# Side-chain requirements of an antibody interface with a DUF1844 protein

The site on this DUF1844 domain-containing protein, from a candidate division NC10 bacterium, poses a mixed chemical problem. Its helices present leucine, methionine and isoleucine beside polar and charged residues, while its loops expose backbone groups. A binder must cover the nonpolar surface without leaving buried polar groups unpaired. All structures here are predictions, and every change in binding is a model's assessment of them rather than a measurement.

Target sequence: MPEEPKGGGGTEQAGEAGPADFSQFVLMLASAALIHLGALADPTGRGIEQDPEQARRTIDILTLLQAKTAGNLSPDEAALLERLLHDLRMRYLKAIGHLKGTPP

Starting antibody Fv: VH: QVQLVQSGAEVKKPGSSVKVSCKSSGGSIRNYAFSWVRQAPGQGLDWMGGIIPKYGAAAYAQKFQGRVTISADIFSNTAYMELNSLTSEDTAVYFCARATGNYLFFDMAVWGQGTTVTVSS VL: QSALTQPPAVSGTPGQRVTISCSGSDSNIGIFFVNWYQQFPGTAPKLLIYSNSKRPSVVPDRFSGSKSGTSASLAISGLQSEDEAEYYCAAFDLESVTVVFGGGTQLTVL

Here is the predicted structure of the unmutated complex.
Amino acid sequence: MPEEPKGGGGTEQAGEAGPADFSQFVLMLASAALIHLGALADPTGRGIEQDPEQARRTIDILTLLQAKTAGNLSPDEAALLERLLHDLRMRYLKAIGHLKGTPP
Amino acid sequence: QVQLVQSGAEVKKPGSSVKVSCKSSGGSIRNYAFSWVRQAPGQGLDWMGGIIPKYGAAAYAQKFQGRVTISADIFSNTAYMELNSLTSEDTAVYFCARATGNYLFFDMAVWGQGTTVTVSS
Amino acid sequence: QSALTQPPAVSGTPGQRVTISCSGSDSNIGIFFVNWYQQFPGTAPKLLIYSNSKRPSVVPDRFSGSKSGTSASLAISGLQSEDEAEYYCAAFDLESVTVVFGGGTQLTVL
């Protein structure tokens, strides 16, 4: 099958990073925190070394962003940040052993 | 120009394993996340899992958990997917895809050509 | 069943505008970017729309995407016979910590 023709000359290829926006920035930070909290596995079945301290620092950054952007977010942006912070905090508590079952 | 070149078609017997390679010809794979997606004949796309080579961190869809291993070798600039305990339901085309970054979201910006795996007795 | 719901088929005639819907949930489209992929028979999928509404430079501007709440839409204006393909939406899902695809929509150009 022939490939789709490219739009306009000299344009960037598929796969190049585009400009960041606030939601993408939040998701990038959340991704790093999730990795440090053991949300992903080693390919060979061994546990990835967790880094809860680094995850905590990232959660603190997201918390700061929430405070500094209060009143300035779209409903979707605010919901994203709130939902991710809640999930990350729960995973953090589990990772450091403060949760023994269903969290409060 | 980034290209993902996958290993050739395979015919396998039930109960065996297959390992598909995906070699990147541009940029270090350390800088990108990779996905594996399969498509059974006449069916839709089925995300199997992905890997962030920089961290050696993988995610697996639940239906493949325990049967699939996704790995990467930064030295050879190659990602791999191995599927064990094959059945005829595993007959499909297997695609690798590269994200735009090295994060968890596994967007699929660049795709390999696909590898046909046929499982028959 | 797919976590994202698409109509199995849509059709249109050359020059028309068609839309393809994608319905998800609060744990996927409600939070994360939606990507759209185009696939011709016998070939690999190709990224058509990323980050809800952005186009790679190689994709014509008659393709557009949008997201509202837990739903997304792909629109194709000025429909051409070459647009006949299968279209998939996809998004990350926080509950499963995986990517989820829609079931795909076959577009037929009459």
């Amino acid at each position: 099958m022939p490939e789709e023709p490219k739009g306009g000359g000299g344009t960037e290829q598929a796969g190049e990073a585009g400009p960041a926006d606030f939601s993408q920035f939040v998701l990038m930070l959340a991704s790093a925190a999730l990795i440090h909290l053991g949300a992903l596995a080693d390919p060979t079945g061994r546990g990835i070394e967790q880094d809860p301290e680094q995850a905590r620092r990232t959660i603190d950054i997201l918390t700061l962003l929430q405070a500094k952007t209060a009143g300035n977010l779209s409903p979707d942006e605010a919901a994203l940040l709130e939902r991710l912070l809640h999930d990350l905090r729960m995973r953090y508590l589990k990772a450091i052993g403060h949760l023994k079952g269903t969290p409060p | 120009q980034v290209q993902l070149v996958q290993s050739g078609a395979e015919v396998k017997k039930p109960g065996s394993s297959v390992k598909v390679s995906c070699k990147s010809s541009g940029g270090s794979i350390r800088n990108y996340a990779f996905s594996w997606v399969r498509q059974a004949p006449g069916q839709g796309l089925d995300w199997m899992g992905g890997i962030i080579p920089k961290y050696g961190a993988a995610a697996y869809a639940q239906k493949f958990q325990g049967r699939v291993t996704i790995s990467a070798d930064i030295f050879s600039n190659t990602a791999y997917m191995e599927l064990n305990s094959l059945t005829s339901e595993d007959t499909a085309v297997y695609f690798c895809a590269r994200a735009t970054g090295n994060y968890l979201f596994f967007d699929m910006a660049v795709w390999g050509q696909g590898t046909t795996v046929t499982v028959s007795s | 069943q797919s976590a994202l719901t698409q109509p199995p088929a849509v059709s249109g005639t050359p020059g028309q505008r068609v839309t393809i819907s994608c319905s998800g949930s609060d744990s996927n489209i409600g939070i994360f970017f939606v990507n759209w992929y185009q696939q011709f028979p016998g070939t690999a999928p190709k990224l058509l729309i990323y980050s809800n509404s952005k186009r790679p430079s190689v994709v014509p501007d008659r393709f557009s995407g949008s997201k509202s709440g837990t739903s997304a839409s792909l629109a194709i204006s000025g429909l051409q016979s070459e647009d006949e393909a299968e279209y998939y939406c996809a998004a990350f899902d926080l509950e499963s910590v995986t990517v989820v695809f829609g079931g795909g929509t076959q577009l037929t150009v009459l």

Binder residues carry the prefix HC (heavy chain) or LC (light chain), and unprefixed residues belong to the target. Numbering runs sequentially along each chain and follows no antibody scheme.

In the starting design, CDR-H3 lies against the helical residues L27, M28, S31 and L34. CDR-H2 meets I35 and the loop at L40 and A41, while the light chain reaches from S23 and L27 to the helical surface around R83. Each mutant is made from the running best and compared with it.

## CDR-H3 and CDR-H2 at the central helix

HC D107→G has a strongly negative predicted effect. The aspartate, in CDR-H3, has no stable contact with the target, and the mutant cannot be placed reliably, so contacts do not explain the result. Glycine may loosen a loop whose shape matters to neighbouring residues.

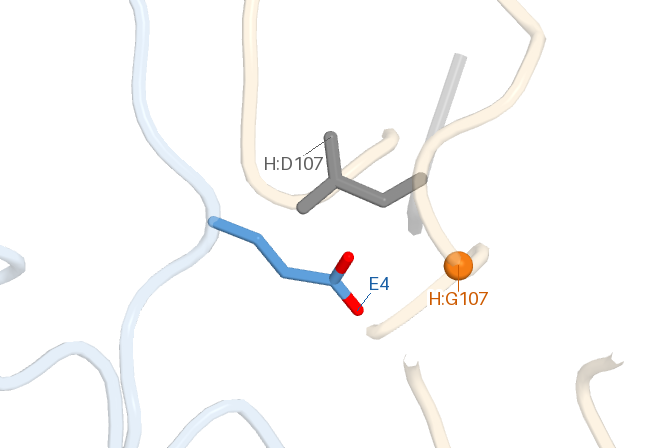
HC D107→G with target E4, showing the old side chain in gray, the new residue in orange and the target in blue. In every panel, a dashed line is a polar contact in that particular model; the text follows the consensus of the predictions, so the two can differ.

For HC L104→F, the predicted effect is also large and negative. This CDR-H3 leucine rests against S31, L34 and L40, and its backbone hydrogen-bonds to S31. No dependable binding geometry emerges with phenylalanine. Both side chains are hydrophobic, which suggests that size and shape matter here.

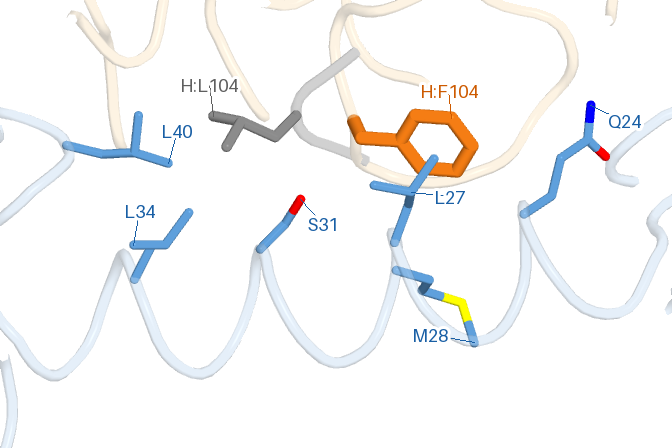
HC L104→F among target Q24, L27, M28, S31, L34 and L40.

One position earlier, HC Y103→R produces a sharply negative predicted effect. Tyrosine lies against M28, a favourable pairing of an aromatic ring with a sulfur-containing side chain. Arginine substitutes a flexible, charged group that probably suits this surface poorly, although the mutant's own contacts are uncertain.

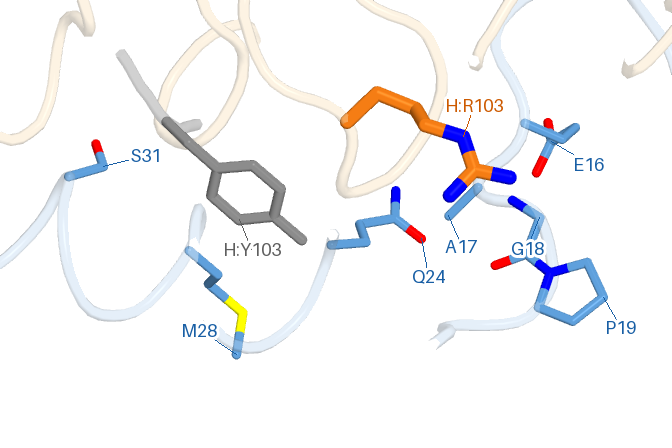
HC Y103→R laid onto the earlier pose, with target residues including P19, Q24, M28 and S31.

The combination HC Y55→W + HC G56→S + HC A57→G + HC F105→M has a strongly negative predicted effect. In CDR-H2, HC Y55 originally covers I35, HC G56 grazes the loop around P43, and HC A57 meets L40. In CDR-H3, HC F105 contacts L27 and S31. The mutant yields no trustworthy complex, and this comparison cannot apportion the loss among the substitutions.

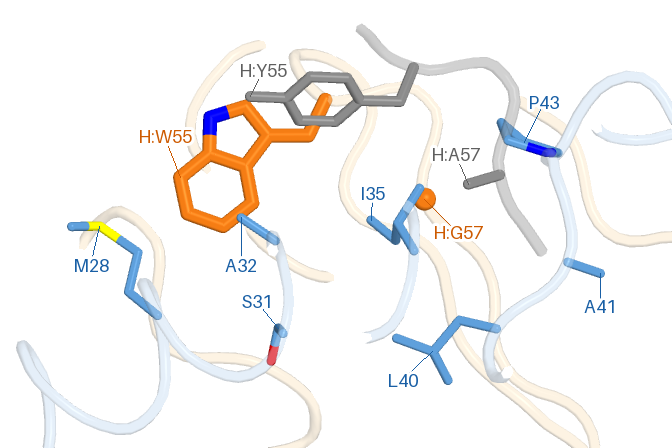
HC Y55→W + HC A57→G, with target residues including A32, I35, L40 and A41.

Made alone, HC F105→M again gives a large negative predicted effect. The ring that lies on L27 and S31 becomes a flexible chain, and the antibody's placement becomes uncertain. A broad, rigid side chain may be needed to support the loop against the helix. This substitution could account for the preceding result, though that does not show the CDR-H2 changes to be harmless.

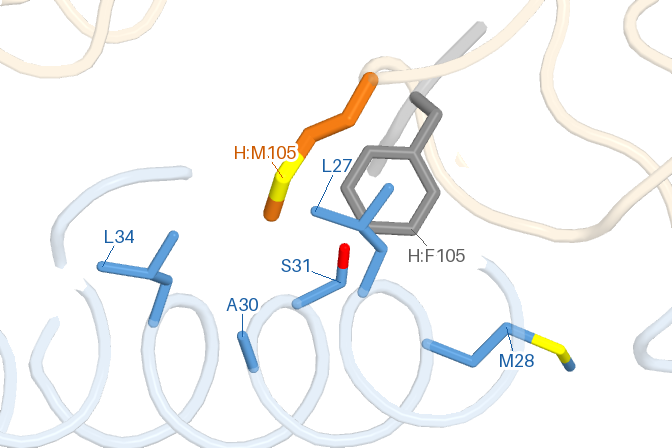
HC F105→M beside target L27, M28, A30, S31 and L34.

With HC L104→G, the predicted effect is heavily negative. Glycine could in principle retain the backbone hydrogen bond to S31, but it has no side chain to cover L34 or L40, and no reliable complex results. Taken with the phenylalanine mutant, this suggests a preference for an aliphatic group of intermediate size. The starting design remains the running best.

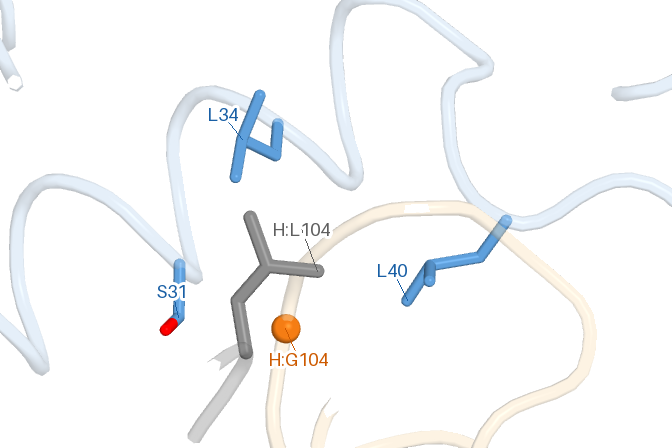
HC L104→G with target S31, L34 and L40.

## The target loops flanking the helix

HC N31→L + HC G56→N has a positive predicted effect. HC position 31, in CDR-H1, makes no persistent contact before or after. In CDR-H2, glycine only brushes A41, D42, P43 and I48, whereas asparagine settles against P43. Framework residue HC Y60 also comes to rest on P43, and LC S57 on E12. Fuller coverage of the proline ring is a plausible explanation, but neither substitution is tested alone. Both are carried into the new running best.

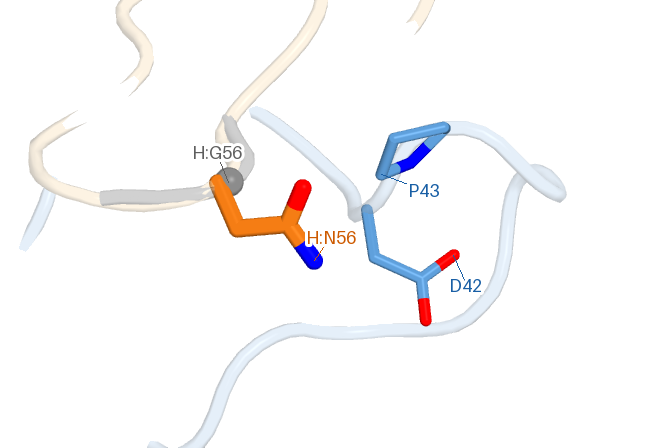
HC G56→N next to target D42 and P43.

The predicted effect of HC R98→S + LC S57→T is strongly negative. HC R98, at the base of CDR-H3, hydrogen-bonds to the backbone of G15, and LC S57 in CDR-L2 touches E12. The mutant has no well-defined placement. Serine lacks arginine's reach and charge, while threonine adds a branch near the backbone, so either could disturb the fit to this loop.

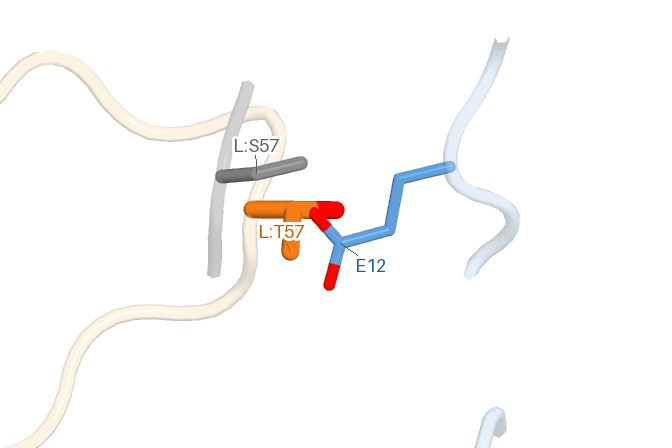
LC S57→T superimposed on the earlier pose, with target E12.

Combining HC A58→T + HC A109→G + LC I31→L + LC T98→R gives a large negative predicted effect. Beforehand, HC A58 shares a backbone hydrogen bond with A41, HC A109 skims A14 and G15, and LC I31 lies on L80 and R83. LC T98 in CDR-L3 has no lasting target contact. Branching at HC position 58 might disturb the backbone pairing, but with several changes and no credible bound structure, the cause is unresolved.

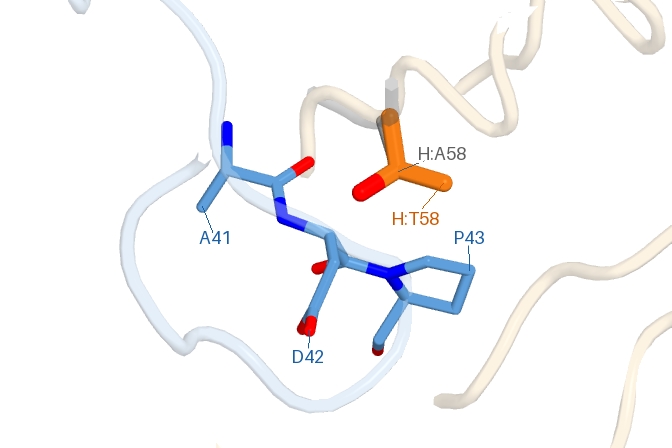
HC A58→T laid onto the earlier pose, beside target A41, D42 and P43.

## The surfaces around Q24 and R83

For the single substitution HC G101→N, the predicted effect is positive. The CDR-H3 glycine has no steady partner, while asparagine lightly touches Q24 and the binding orientation shifts. HC L31 now meets E16, HC Y103 gains L27, and HC F105 gains L40. Hydrogen bonds are lost between HC R98 and G15, HC Y103 and Q24, and the HC L104 backbone and S31.

Because the asparagine's own contact is so light, the benefit probably comes from repositioning the loop, with new packing outweighing the lost bonds. HC N101 is retained in the running best.

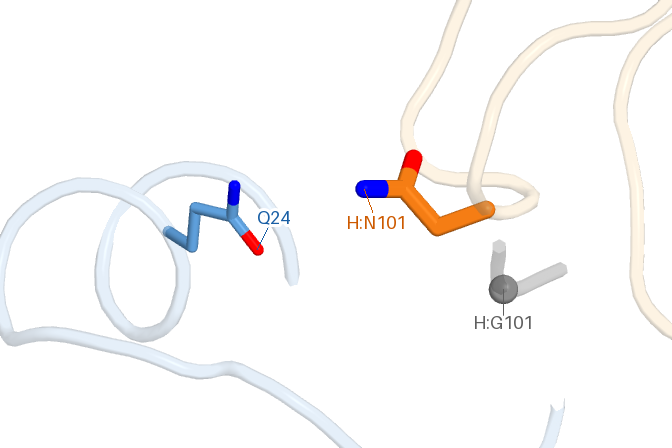
HC G101→N with target Q24.

In the light chain, LC I31→V + LC E95→P has a strongly negative predicted effect. The shorter valine in CDR-L1 keeps R83 but loses L80. In CDR-L3, the glutamate has no stable contact, whereas proline forms a backbone hydrogen bond to R91. Elsewhere, HC A57 gains I35 and the HC Y103 backbone bonds to S31, but HC L104 loses its packing against S31 and L40, and HC F105 also leaves L40. The new contacts apparently fail to compensate. Removing a negative charge near the target's arginines may contribute as well.

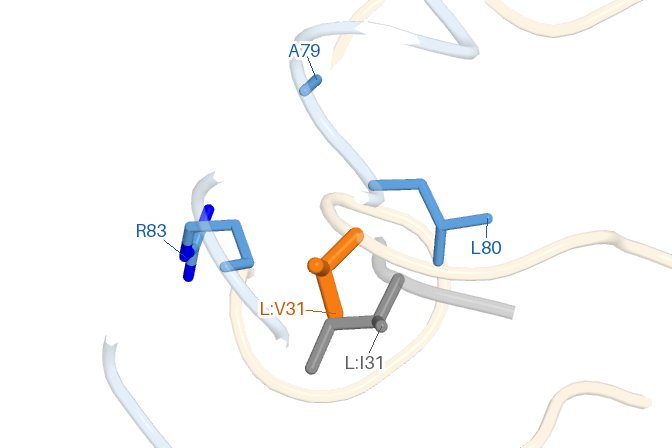
LC I31→V facing target A79, L80 and R83.

HC F106→Q + LC S27→P + LC I31→V + LC K54→R yields a positive predicted effect. In CDR-H3, phenylalanine's contact with L27 gives way to a glutamine hydrogen bond with Q24, pairing amides that can each donate and accept. LC P27 brushes R83, where serine had no regular contact. LC V31 again keeps R83 without L80, and LC R54 preserves the lysine's salt bridge to D21.

The antibody shifts, restoring the bond from HC R98 to G15 and bringing HC T100 against G15, while HC L31 leaves E16 and HC L104 leaves L40. Better polar matching may underlie the gain, although no substitution is isolated. LC V31 is evidently tolerated in this setting, which casts suspicion on LC P95 in the preceding mutant. All four substitutions enter the running best.

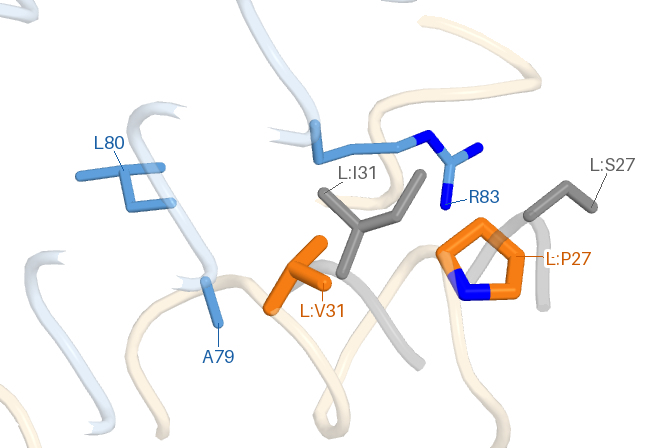
LC I31→V + LC S27→P with target A79, L80 and R83.

## The nonpolar centre and its rim

The predicted effect of HC Y103→F + HC L104→K + HC V110→T + LC V97→M is sharply negative. In the running best, HC Y103 covers L27 and M28, HC L104 meets S31 and L34, HC V110 grazes G15, and LC V97 in CDR-L3 contacts L40. The mutant cannot be positioned with confidence. Burying lysine's charge beside L34 is a likely cost, consistent with the earlier sensitivity of this position, but the other changes may contribute.

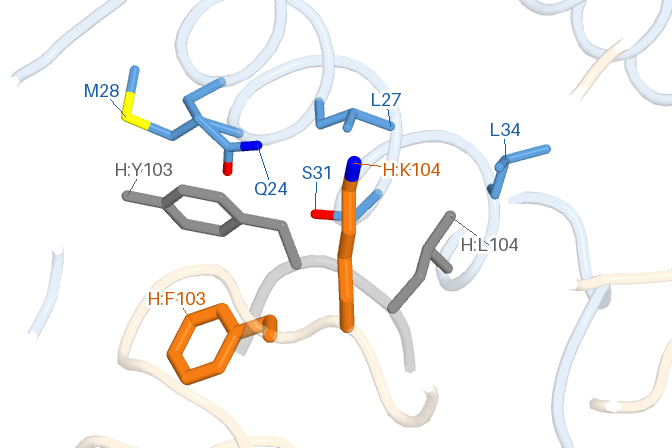
HC Y103→F + HC L104→K overlaid on the earlier pose, with target Q24, L27, M28, S31 and L34.

Within CDR-H2, HC N56→Y + HC A59→V has a large negative predicted effect. The asparagine lies on P43 and the alanine only just reaches L40. Both replacements are bulkier and may crowd the target loop, although the resulting complex is too uncertain to show this.

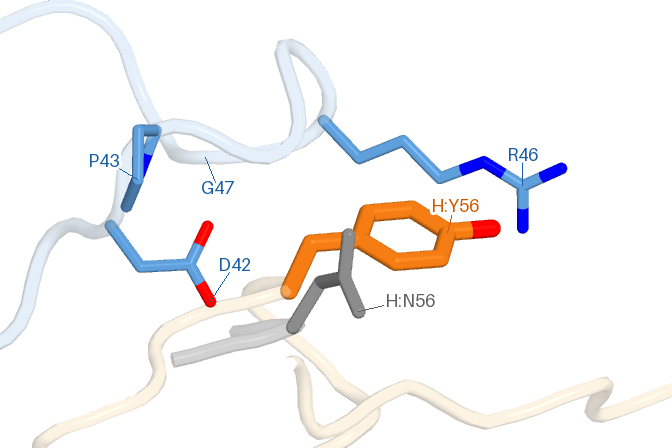
HC N56→Y near target D42, P43, R46 and G47.

For HC I51→A + HC Y55→R + HC Y103→N + HC F105→L, the predicted effect is strongly negative. HC I51 makes only a glancing contact with P43, but the aromatic residues cover much of the nonpolar surface: HC Y55 on A32 and I35, HC Y103 on L27 and M28, and HC F105 on L40. No reliable arrangement is found for the mutant. Loss of the rings is a reasonable explanation, in line with the single substitutions at HC positions 103 and 105.

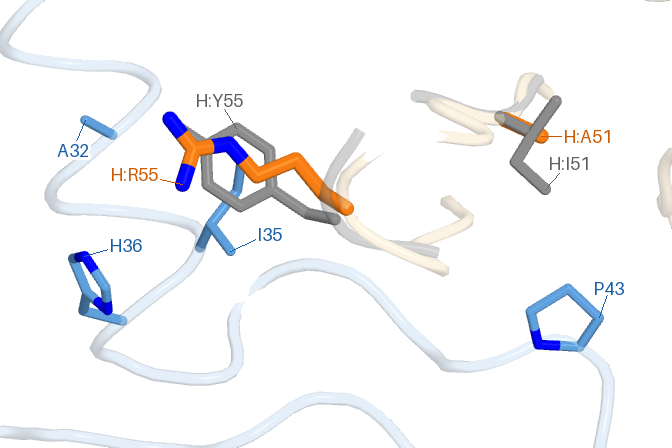
HC Y55→R + HC I51→A with target A32, I35, H36 and P43.

HC N56→R + HC A57→L + HC T100→N + LC R54→S produces a heavily negative predicted effect. The original heavy-chain residues rest on P43, on L40, and on G15 and E16, respectively, while LC R54 pairs with D21. The mutant's contacts cannot be assigned. Serine cannot form the salt bridge, and the larger CDR-H2 residues may not fit, so several causes are possible.

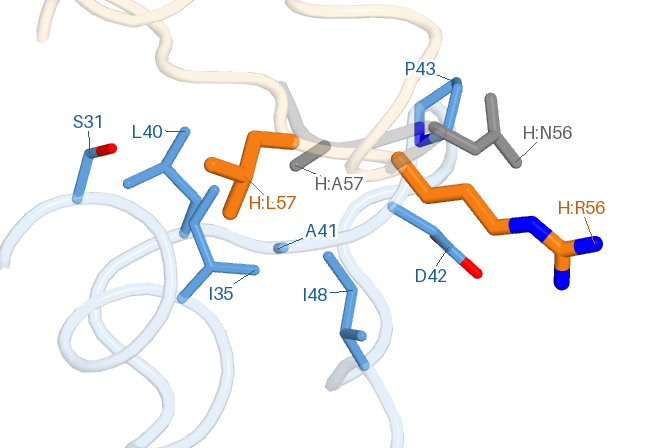
HC A57→L + HC N56→R laid onto the earlier pose, with target residues including I35, L40, D42 and P43.

With HC A58→G + LC R54→H + LC S57→R + LC L94→T, the predicted effect is large and negative. The antibody moves, and none of the new residues holds a stable contact. HC position 58 loses its backbone bond to A41, and CDR-L2 loses both the D21 salt bridge and its light touch on E12 and Q13. The packing of LC L94 against R83, L84 and D87 disappears, and HC Y60 and HC T69 separate from P43. These dispersed contacts may jointly set the orientation, though their individual contributions are unknown.

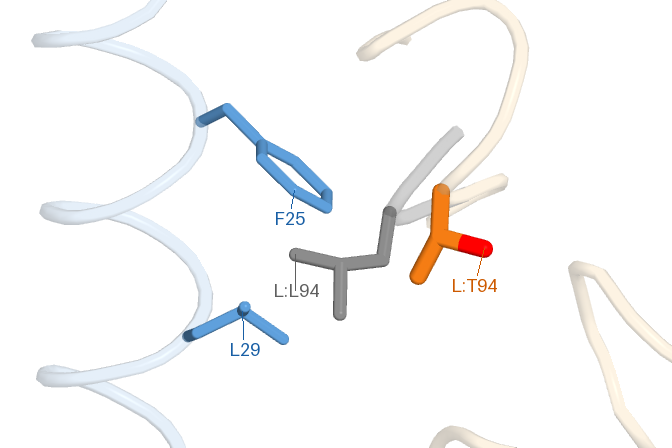
LC L94→T with the earlier binder laid onto the new pose, beside target F25 and L29.

## What the site favours

The best design overall carries HC N31→L + HC G56→N + HC G101→N + HC F106→Q + LC S27→P + LC I31→V + LC K54→R. Relative to the starting design, the combined predicted effect is strongly positive, and the interface is modelled with confidence.

Final sequence: VH: QVQLVQSGAEVKKPGSSVKVSCKSSGGSIRLYAFSWVRQAPGQGLDWMGGIIPKYNAAAYAQKFQGRVTISADIFSNTAYMELNSLTSEDTAVYFCARATNNYLFQDMAVWGQGTTVTVSS VL: QSALTQPPAVSGTPGQRVTISCSGSDPNIGVFFVNWYQQFPGTAPKLLIYSNSRRPSVVPDRFSGSKSGTSASLAISGLQSEDEAEYYCAAFDLESVTVVFGGGTQLTVL

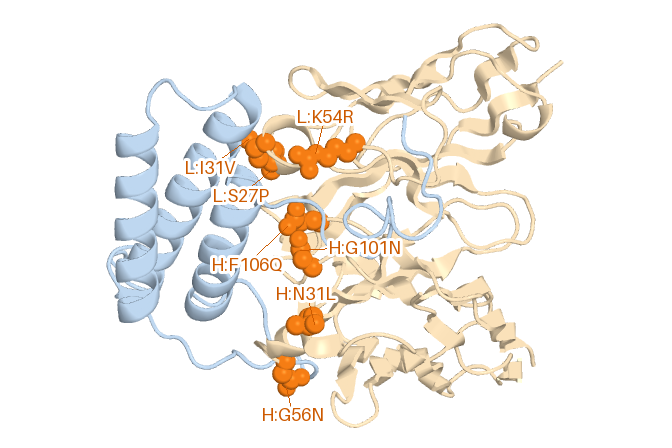
The whole final complex, with the target in pale blue, the binder in pale orange and side chains that differ from the start as orange spheres.

The predictions favour a closely fitted hydrophobic centre in CDR-H3: aromatic HC Y103 over L27 and M28, aliphatic HC L104 against S31 and L34, and aromatic HC F105 on L40. Beside it they favour amides, with HC N101 and HC Q106 both hydrogen-bonding to Q24 in the final complex. Of the retained substitutions, only HC G101→N shows a predicted benefit in isolation.

Around CDR-H2, the preferred arrangement has HC Y55 on A32 and I35, small HC A57 on L40, and the HC A58 backbone paired with A41. Modestly sized HC N56 joins framework residues HC Y60, HC T69 and HC S71 around P43. Elsewhere, HC R98 reaches the G15 backbone, and a positive side chain at LC position 54 pairs with D21. The rings of LC F32 and LC F33 cover L27, while aliphatic LC V31 and LC L94 lie against R83.

The predictions disfavour charge or loss of the ring in the aromatic centre, a much smaller or larger residue at HC position 104, and glycine at HC position 107. Less certainly, because the evidence comes from combined substitutions, they also argue against further bulk in CDR-H2, proline at LC position 95, and removal of the positive charge facing D21.